The target is adenine phosphoribosyltransferase from Kribbella, possibly a single domain of it: MTPTVVLGPVSRGSLVGALTAAALGVGFVEMRKGASQATDSDRWVRRTTAPDYRDRHEVFGFRRDLVRAGDQVLMVDDWIDTGATARTARALVEDCGAHWIGAACIVDGLTDPRLRHDLPVRCLIDVRRL

The starting design is an 80-residue minibinder with four helices: SSVESFLALLVAAAFVVRFGVTVSPEVREAFRSPLRAVLKALRRARRRGGSREEIKREFHRVVASYAPSLEYVKEVARRR

Folding the sequences together gives this model.
């Protein structure tokens, strides 16, 4: 499966994702943090991450019309840590009716091997093998 | 350029590892230097007894040395 869209979570994923999309010749979508003020707008898909260790939630989203049914979506980030961002991105992609391919990163810092398999996550460097 | 080296790294990750696309030897060679630099820095931090957070901090420092300016990224995106 070849990506038709690269999704990059803000902040570093925006830079890394945009460069990857450009290299692949496909579209780039930035996944943005923070609640949209568009409480009455259905132009956005939004999802809340699972709480971090401080019991905090992040709301991620993007404009719905940027990812269509039939798209093959790859998330790109520089470092994947807990996988919460990637799980949220998958849910948003599926909310658009698009196909989730998985996540790619430079460094895989996941501690949960089931999540690594289930997303899936692929990396250049596995932090556990340093 | 540093942008092209970084792109080769990410394209290799996207295609070789998960998505069934074979990268040419030319692409593989293009990402060798930045990948080697990142890996060397992370191994050094680990050998010094660095915590996971310290290793992650060192990663971000090295990647920043290869990352293009935001203005340059906008120019690259316009050409596509």
């Amino acid at each position: 499966m070849t990506p038709t869209v690269v999704l990059g979570p803000v902040s570093r994923g925006s830079l890394v994702g945009a460069l990857t999309a450009a290299a692949l010749g496909v579209g780039f979508v930035e996944m943005r943090k923070g609640a949209s003020q568009a409480t009455d707008s259905d132009r956005w898909v939004r999802r809340t991450t699972a709480p971090d260790y401080r019991d905090r939630h992040e709301v991620f989203g993007f404009r719905r019309d940027l990812v269509r049914a039939g798209d093959q979506v790859l998330m790109v980030d520089d470092w994947i840590d807990t996988g919460a961002t990637a799980r949220t991105a998958r849910a948003l992609v599926e909310d658009c009716g698009a196909h989730w391919i998985g996540a790619a990163c430079i460094v895989d810092g996941l501690t949960d091997p089931r999540l690594r398999h289930d997303l899936p996550v692929r990396c250049l460097i596995d932090v556990r093998r340093l | 350029s540093s942008v092209e080296s970084f792109l080769a790294l990410l394209v290799a990750a996207a295609f070789v590892v998960r998505f069934g696309v074979t990268v040419s030897p030319e692409v593989r060679e293009a990402f060798r230097s930045p990948l080697r630099a990142v890996l060397k820095a992370l191994r050094r931090a680990r050998r010094r007894g660095g915590s996971r957070e310290e290793i992650k901090r060192e990663f971000h420092r090295v990647v920043a040395s290869y990352a293009p300016s935001l203005e340059y990224v906008k120019e690259v995106a316009r050409r596509r």

The site is largely hydrophobic. A target helix carrying V16, L19, T20, A23 and L24 lies beside strands that contribute L74, A104, C105, R122 and C123. Loops add W79, I106, V107, L124, I125 and L130, along with the acidic D78 and D81. At the start, the binder's helix 1 reaches from the target helix across to the strands, helix 2 follows the loop from L124 to L130, helix 3 meets the region around W79, and helix 4 rests against the target helix.

All the structures and outcomes here are model-based predictions, and none has been tested experimentally.

## Trial 1: F59E

With F59E, the binder is predicted to bind far less avidly. The binder's F59, on helix 3, sits against target D78, W79, I106 and V107, whereas the glutamate variant cannot be placed reliably. The likely problem is that it removes a buried ring and puts a negative charge beside D78. The starting design stays.

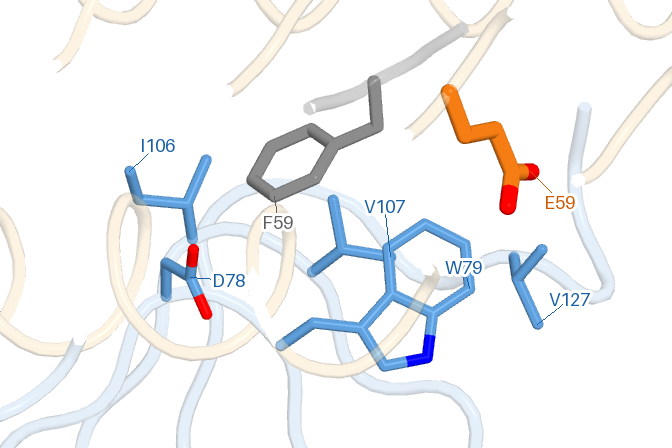
F59E laid onto the earlier pose, with the old side chain gray, the new one orange, and target D78, W79, I106 and V107 blue. The close-ups each come from a single predicted structure, whose polar contacts are dashed; only those that persist from model to model count as bonds in the text.

## Trial 2: V76I

For V76I, the computed call is no real difference. The valine, on helix 4, has no consistent partner, and isoleucine only grazes target A22. The binder shifts, gaining contacts through helix 4 and giving up others on helices 1 and 3, which may be an even trade. The mutation is not kept.

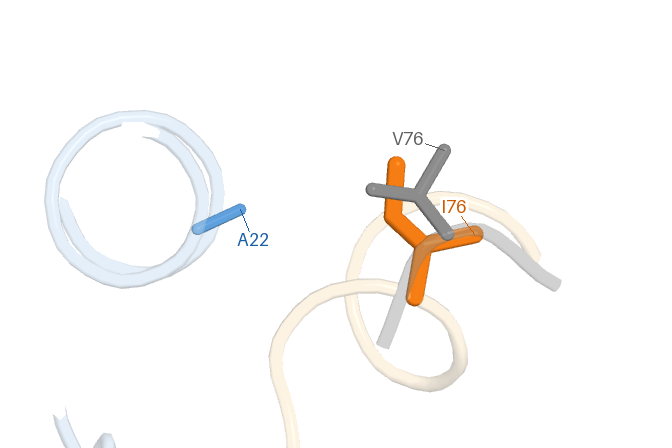
V76I beside target A22.

## Trial 3: A14L

The change is A14L, and the modelled hold on the target is tighter. Alanine at this helix 1 position scarcely reaches target L74 and A104, while leucine settles against C105, C123 and L124. The pose adjusts, and the binder's V17 and R18 pick up target L124 and C123, respectively. Leucine probably fills hydrophobic space that a methyl group leaves empty. This becomes the best design so far.

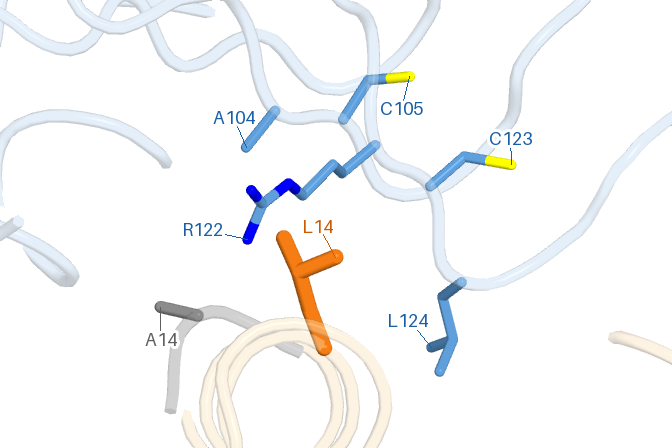
A14L with target A104, C105, C123 and L124, the old binder laid onto the new pose.

## Trial 4: A77V

The A77V change is predicted to help binding. On helix 4, both alanine and valine lean on target A18. Two extra methyl groups may cover that small residue more fully, but there is no new partner to explain the gain. A77V is carried forward with A14L.

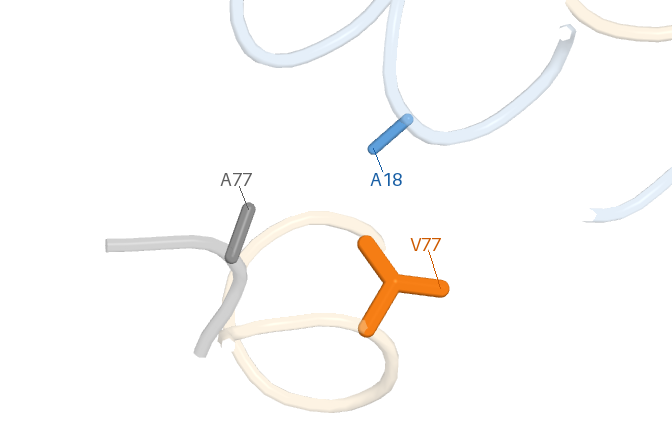
A77V beside target A18.

## Trial 5: R18W + R46K + H60Q

Adding R18W + R46K + H60Q is expected to make binding much weaker. On helix 1, R18 hydrogen-bonds to target R122 and the backbone of C123; tryptophan loses both bonds and lies against L74, I101, G102 and R122. K46, on helix 2, swaps packing against target L130 for a bond to its backbone. Q60, on helix 3, stays on target R12 but lacks the histidine's bond to D78. This trial alone cannot apportion the blame, and all three are dropped.

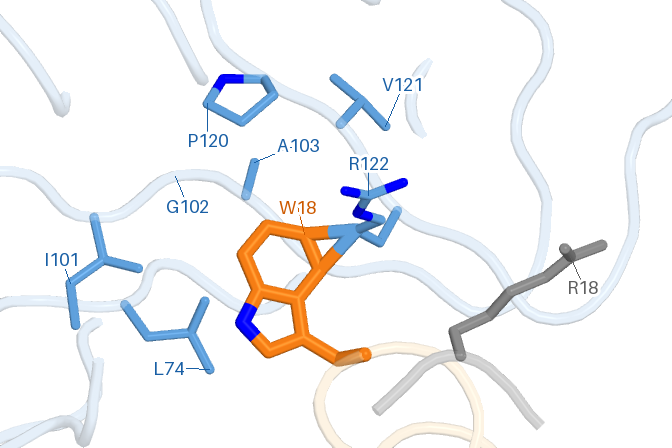
R18W among target L74, I101, G102 and R122.

## Trial 6: L39R

When L39R is made, predicted recognition of the target deteriorates. The binder's L39, on helix 2, rests on target I125, while arginine only brushes L124 and I125. A long, charged side chain is presumably a poor cover for this aliphatic patch, and leucine stays.

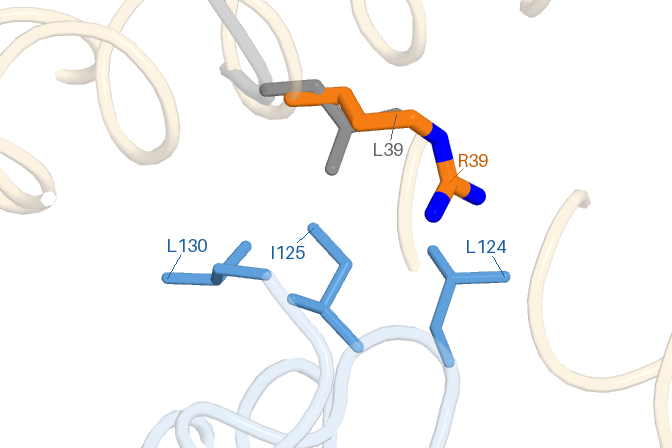
L39R near target L124, I125 and L130.

## Trial 7: R18W

With R18W alone, the binder is expected to bind far less avidly. Tryptophan keeps the backbone hydrogen bond with target R122 and spreads over L74 and I101 to A103, but loses the arginine's packing and bond to C123. The pose also shifts, parting binder L10 from target I106 and binder L14 from target C123. The added hydrophobic contact apparently cannot repay these losses, so arginine is retained.

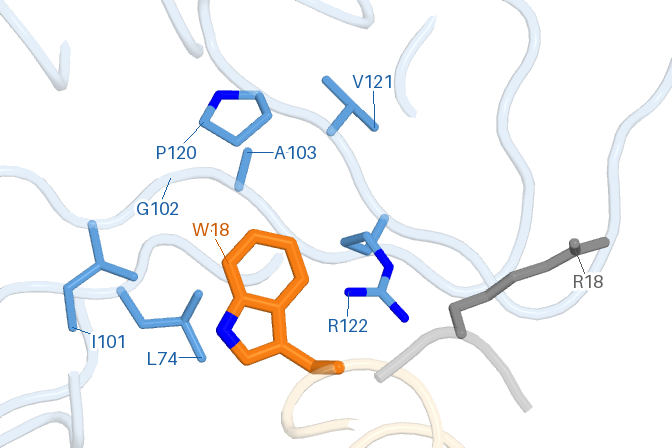
R18W with target L74, I101, A103 and R122, the old binder laid onto the new pose.

## Trial 8: R18W + V27L + H60Q

For R18W + V27L + H60Q, the computed call is far worse. The binder moves, and W18 has no stable partner to replace target R122 and C123. Position 27, on helix 2, makes no lasting contact as either valine or leucine, and Q60 again lacks the bond to target D78. R18W could account for the result by itself, so we learn little about the other two. None is kept.

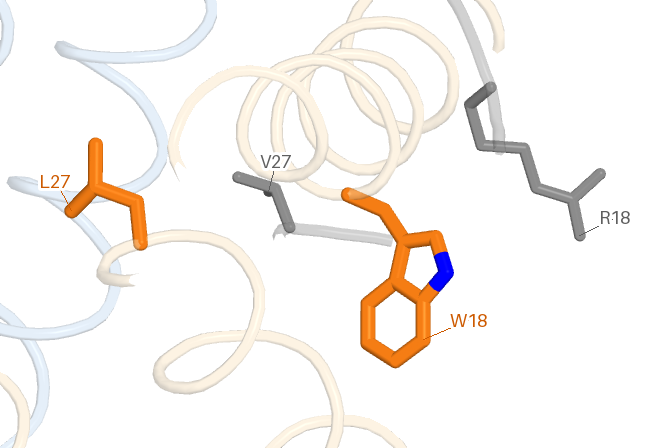
R18W and V27L, the old binder laid onto the new pose, with no target residue near enough to draw.

## Trial 9: V11G

The change is V11G, and the predicted hold is looser. The binder's V11, on helix 1, presses on target T20, which glycine hardly reaches. Binder F15 and F19 find additional contacts, evidently without making up the difference. Glycine also favors helices poorly, which may add to the cost of the lost packing. Valine stays.

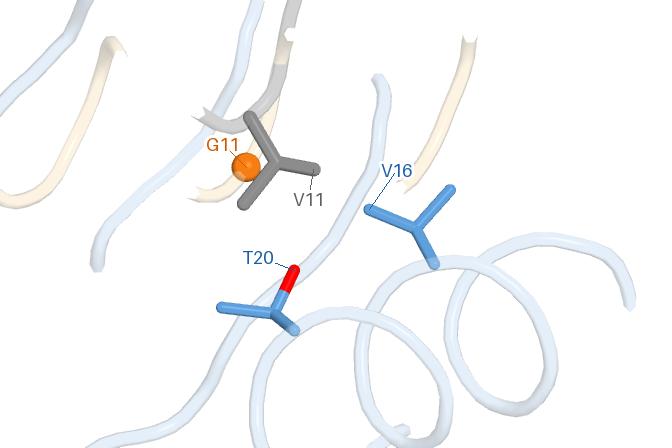
V11G beside target V16 and T20.

## Trial 10: F15V + F59W + K74M

The F15V + F59W + K74M combination is predicted to help binding. W59 preserves the phenylalanine's packing against target D78, W79, I106 and V107 and adds a hydrogen bond to D78, presumably from its indole NH. On helix 1, position 15 trades target T20 and L74 for A23. On helix 4, K74 only skims target S11 and L15, and methionine has no regular partner.

Elsewhere, binder F19 gains target L24 and L74, while binder R52 loses its salt bridge to target D81. The tryptophan is an attractive explanation, but no mutation is tested separately. All three enter the best design so far.

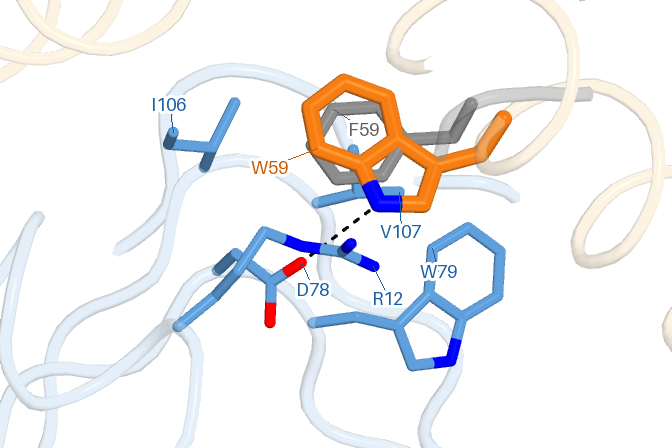
F59W among target R12, D78, W79, I106 and V107.

## Trial 11: V17A + R18W + W59F

Adding V17A + R18W + W59F makes modelled binding much weaker. On helix 1, alanine gives up most of the valine's contact with target L124, and W18 again exchanges target C123 for the surface around I101. Returning to F59 preserves the packing there but removes the bond to target D78. Each mutation loses something, though only R18W is implicated by a trial of its own. The set is discarded.

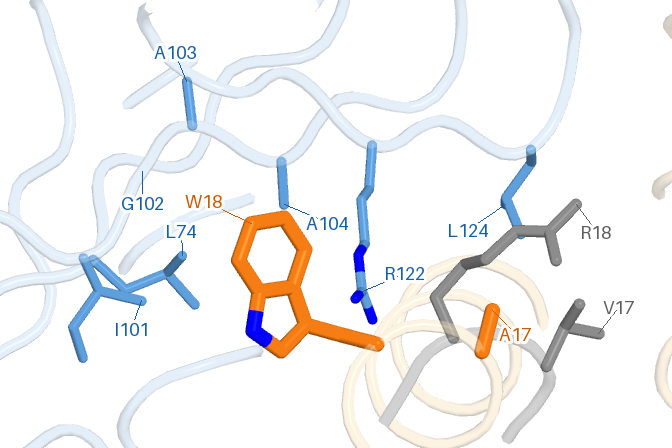
R18W and V17A with target L74, I101, R122 and L124.

## Trial 12: V11G

When V11G is made in the current background, recognition is again predicted to deteriorate. The binder's V11 now nestles among target V16, L19 and T20, while glycine makes only glancing contact with V16 and I106. Binder L14 also loses target L124. The same result in two backgrounds suggests that this position needs its side chain, and valine is kept.

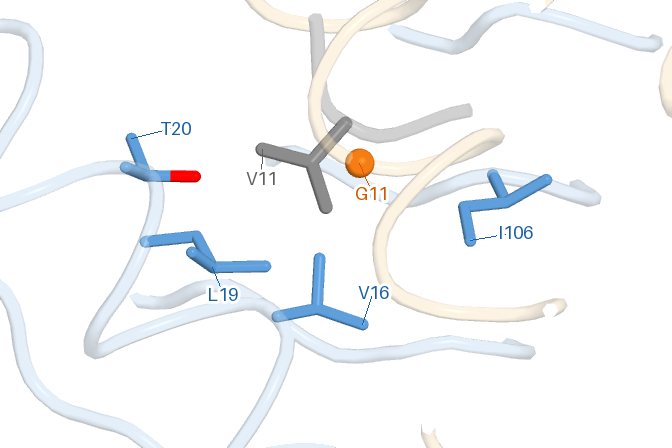
V11G with target V16, L19, T20 and I106.

## Trial 13: L10Q + L14Y + R46Q

With L10Q + L14Y + R46Q, the binder is predicted to bind far less avidly. Beforehand, binder L10 covers target I106, L14 fits against target C105, C123 and L124, and R46 touches target L130 and bonds to the V127 backbone. The variant has no trustworthy pose to compare. A polar amide at 10 and a bulky ring at 14 could both upset hydrophobic packing, but their effects cannot be separated from that of R46Q. None is carried forward.

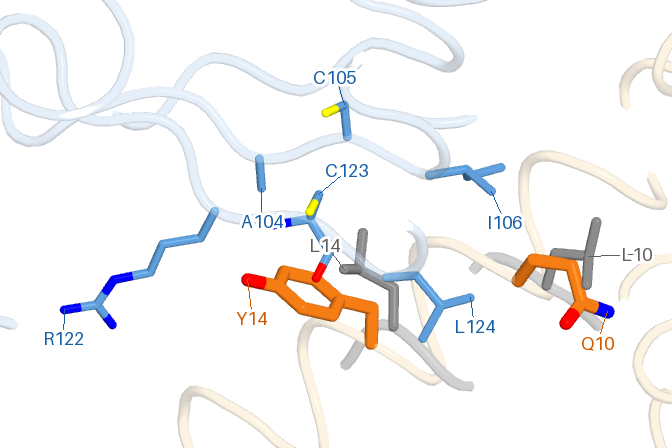
L14Y and L10Q with target C105, I106, C123 and L124.

## Trial 14: A12K + R18W + A64D

For A12K + R18W + A64D, the prediction is far worse binding. Position 12, on helix 1, has no settled contact before or after. On helix 3, D64 forms a salt bridge with target R12 where alanine had no steady partner. W18, however, again loses target C123, and binder F19 comes off target L74 and A104. Any benefit from the salt bridge is probably swamped, and the best design so far stands.

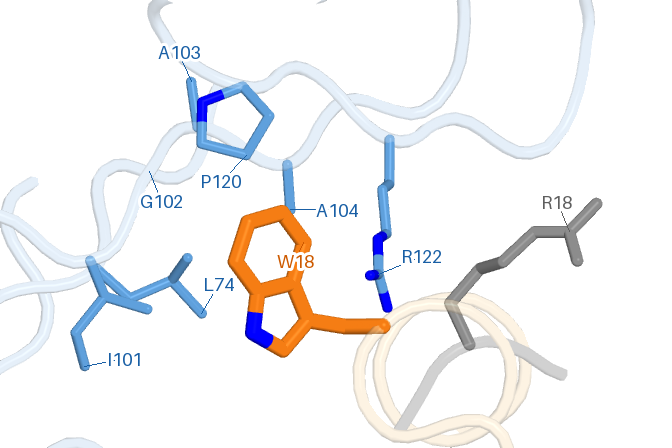
R18W against target L74, I101, A104 and R122.

## Trial 15: R18Y

The change is R18Y, and the computed hold is much looser. Tyrosine keeps the backbone bond with target R122 but loses the arginine's contacts with C123. It lies on target L74 and A104, the very residues that binder F19 now loses. An aromatic ring at 18 thus seems both to forfeit a hydrogen bond and to compete with its neighbor. Arginine stays.

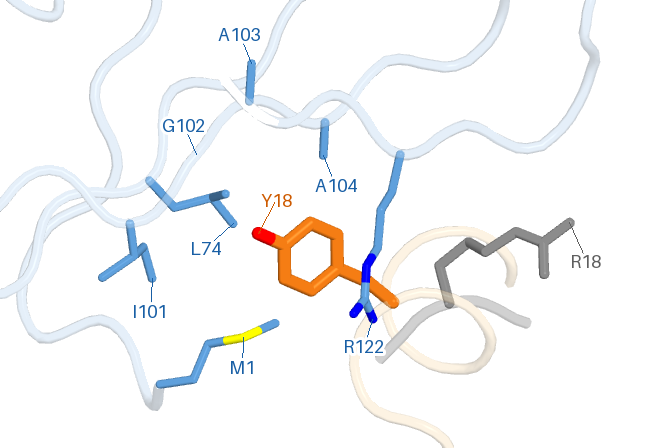
R18Y among target L74, I101, A104 and R122.

## Trial 16: R18W + L39R + H60Q

The R18W + L39R + H60Q combination is expected to hurt binding badly. W18 loses target C123 and takes over L74 and A104 from binder F19. R39 this time retains the leucine's contact with target I125 and bonds to the L124 backbone, while Q60 loses the hydrogen bond that histidine now makes to target R12. R18W is again the likeliest culprit, and nothing is kept.

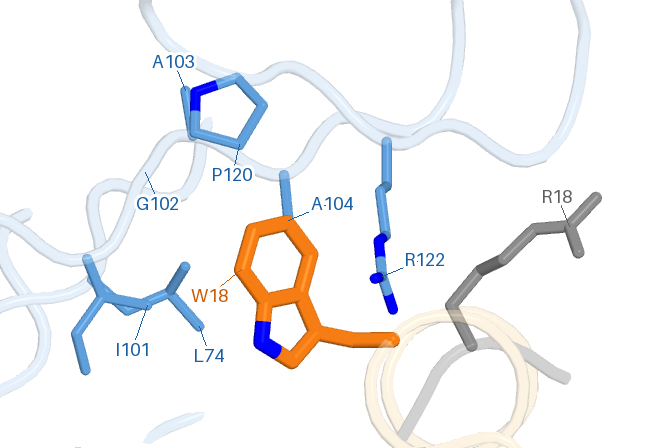
R18W with target L74, I101, G102, A104 and R122.

## Trial 17: L42I

Adding L42I is predicted to make binding much weaker. The binder's L42, on helix 2, lies against target L130, and the isoleucine variant yields no dependable pose. Branching next to the backbone could strain the helix or its packing, but the contacts do not explain so large an effect. Leucine remains.

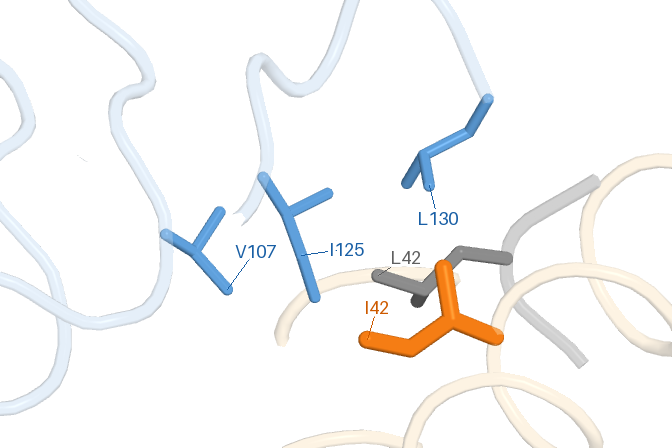
L42I near target V107, I125 and L130.

## Trial 18: F19L

When F19L is made, modelled recognition deteriorates. The binder's F19, on helix 1, spans target L24, L74, A104 and R122, whereas leucine reaches only L24 and L74. Both are hydrophobic, so the ring's breadth is probably what matters in bridging the target's helix and strands. Phenylalanine is retained.

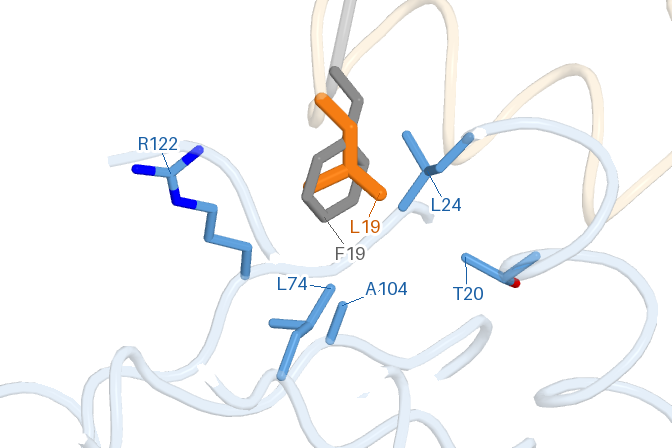
F19L among target L24, L74, A104 and R122.

## Trial 19: F19Y + L39I + L42M

With F19Y + L39I + L42M, the binder is expected to bind far less avidly. Y19 keeps target L74, A104 and R122 but loses L24. I39 stays on target I125, and M42 extends beyond target L130 to W79, V107 and I125. Meanwhile, binder V38 loses target I125, and binder R46 and I55 lose target V127. Burying a hydroxyl or disturbing helix 2 might be responsible, but the trial cannot distinguish them. All three are dropped.

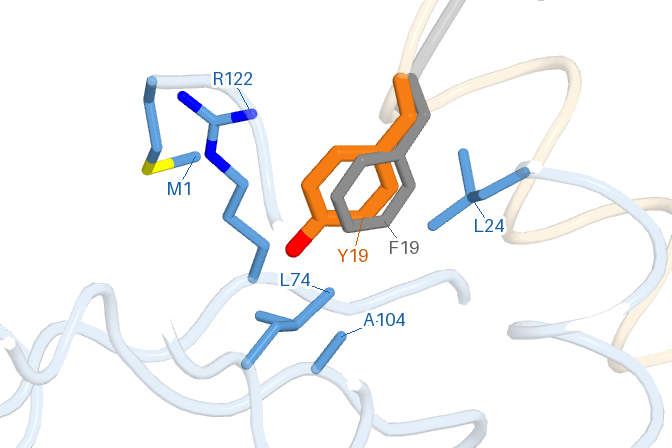
F19Y with target L24, L74, A104 and R122.

## The final design

The overall best comes from trial 10, carries A14L + F15V + F59W + K74M + A77V, and has this sequence: SSVESFLALLVAALVVVRFGVTVSPEVREAFRSPLRAVLKALRRARRRGGSREEIKREWHRVVASYAPSLEYVMEVVRRR

Its interface is modelled with confidence, and it is predicted to bind far better than the starting design.

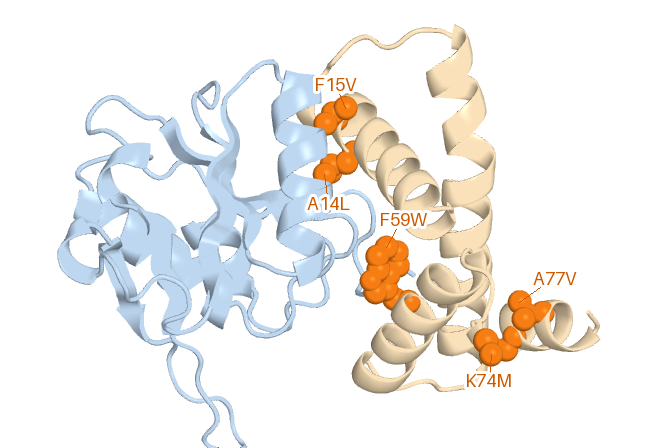
The whole final complex, with the target pale blue, the binder pale orange, and side chains that differ from the start as orange spheres.

## What this target wants

The predictions favor a closely fitted hydrophobic face with a few well-placed hydrogen bonds. On the binder's helix 1, that means valine at 11 against the target helix, leucine at 14 against target C105, C123 and L124, and phenylalanine at 19 across target L24, L74 and A104. Position 18 does best as arginine, which bonds to the backbone of target C123.

On helix 2, they favor leucines at 39 and 42 over target I125 and L130. On helix 3, position 59 suits an aromatic ring; tryptophan also bonds to target D78, although its advantage appears only alongside other mutations. On helix 4, valine is preferred to alanine at 77.

The predictions argue against glycine at 11, tryptophan or tyrosine at 18, leucine at 19, arginine at 39 and glutamate at 59. They also caution against assuming that more contact or a conservative swap is safe: W18 usually touches more of the target than arginine does, L42I merely moves a methyl group, and both are predicted to weaken binding greatly.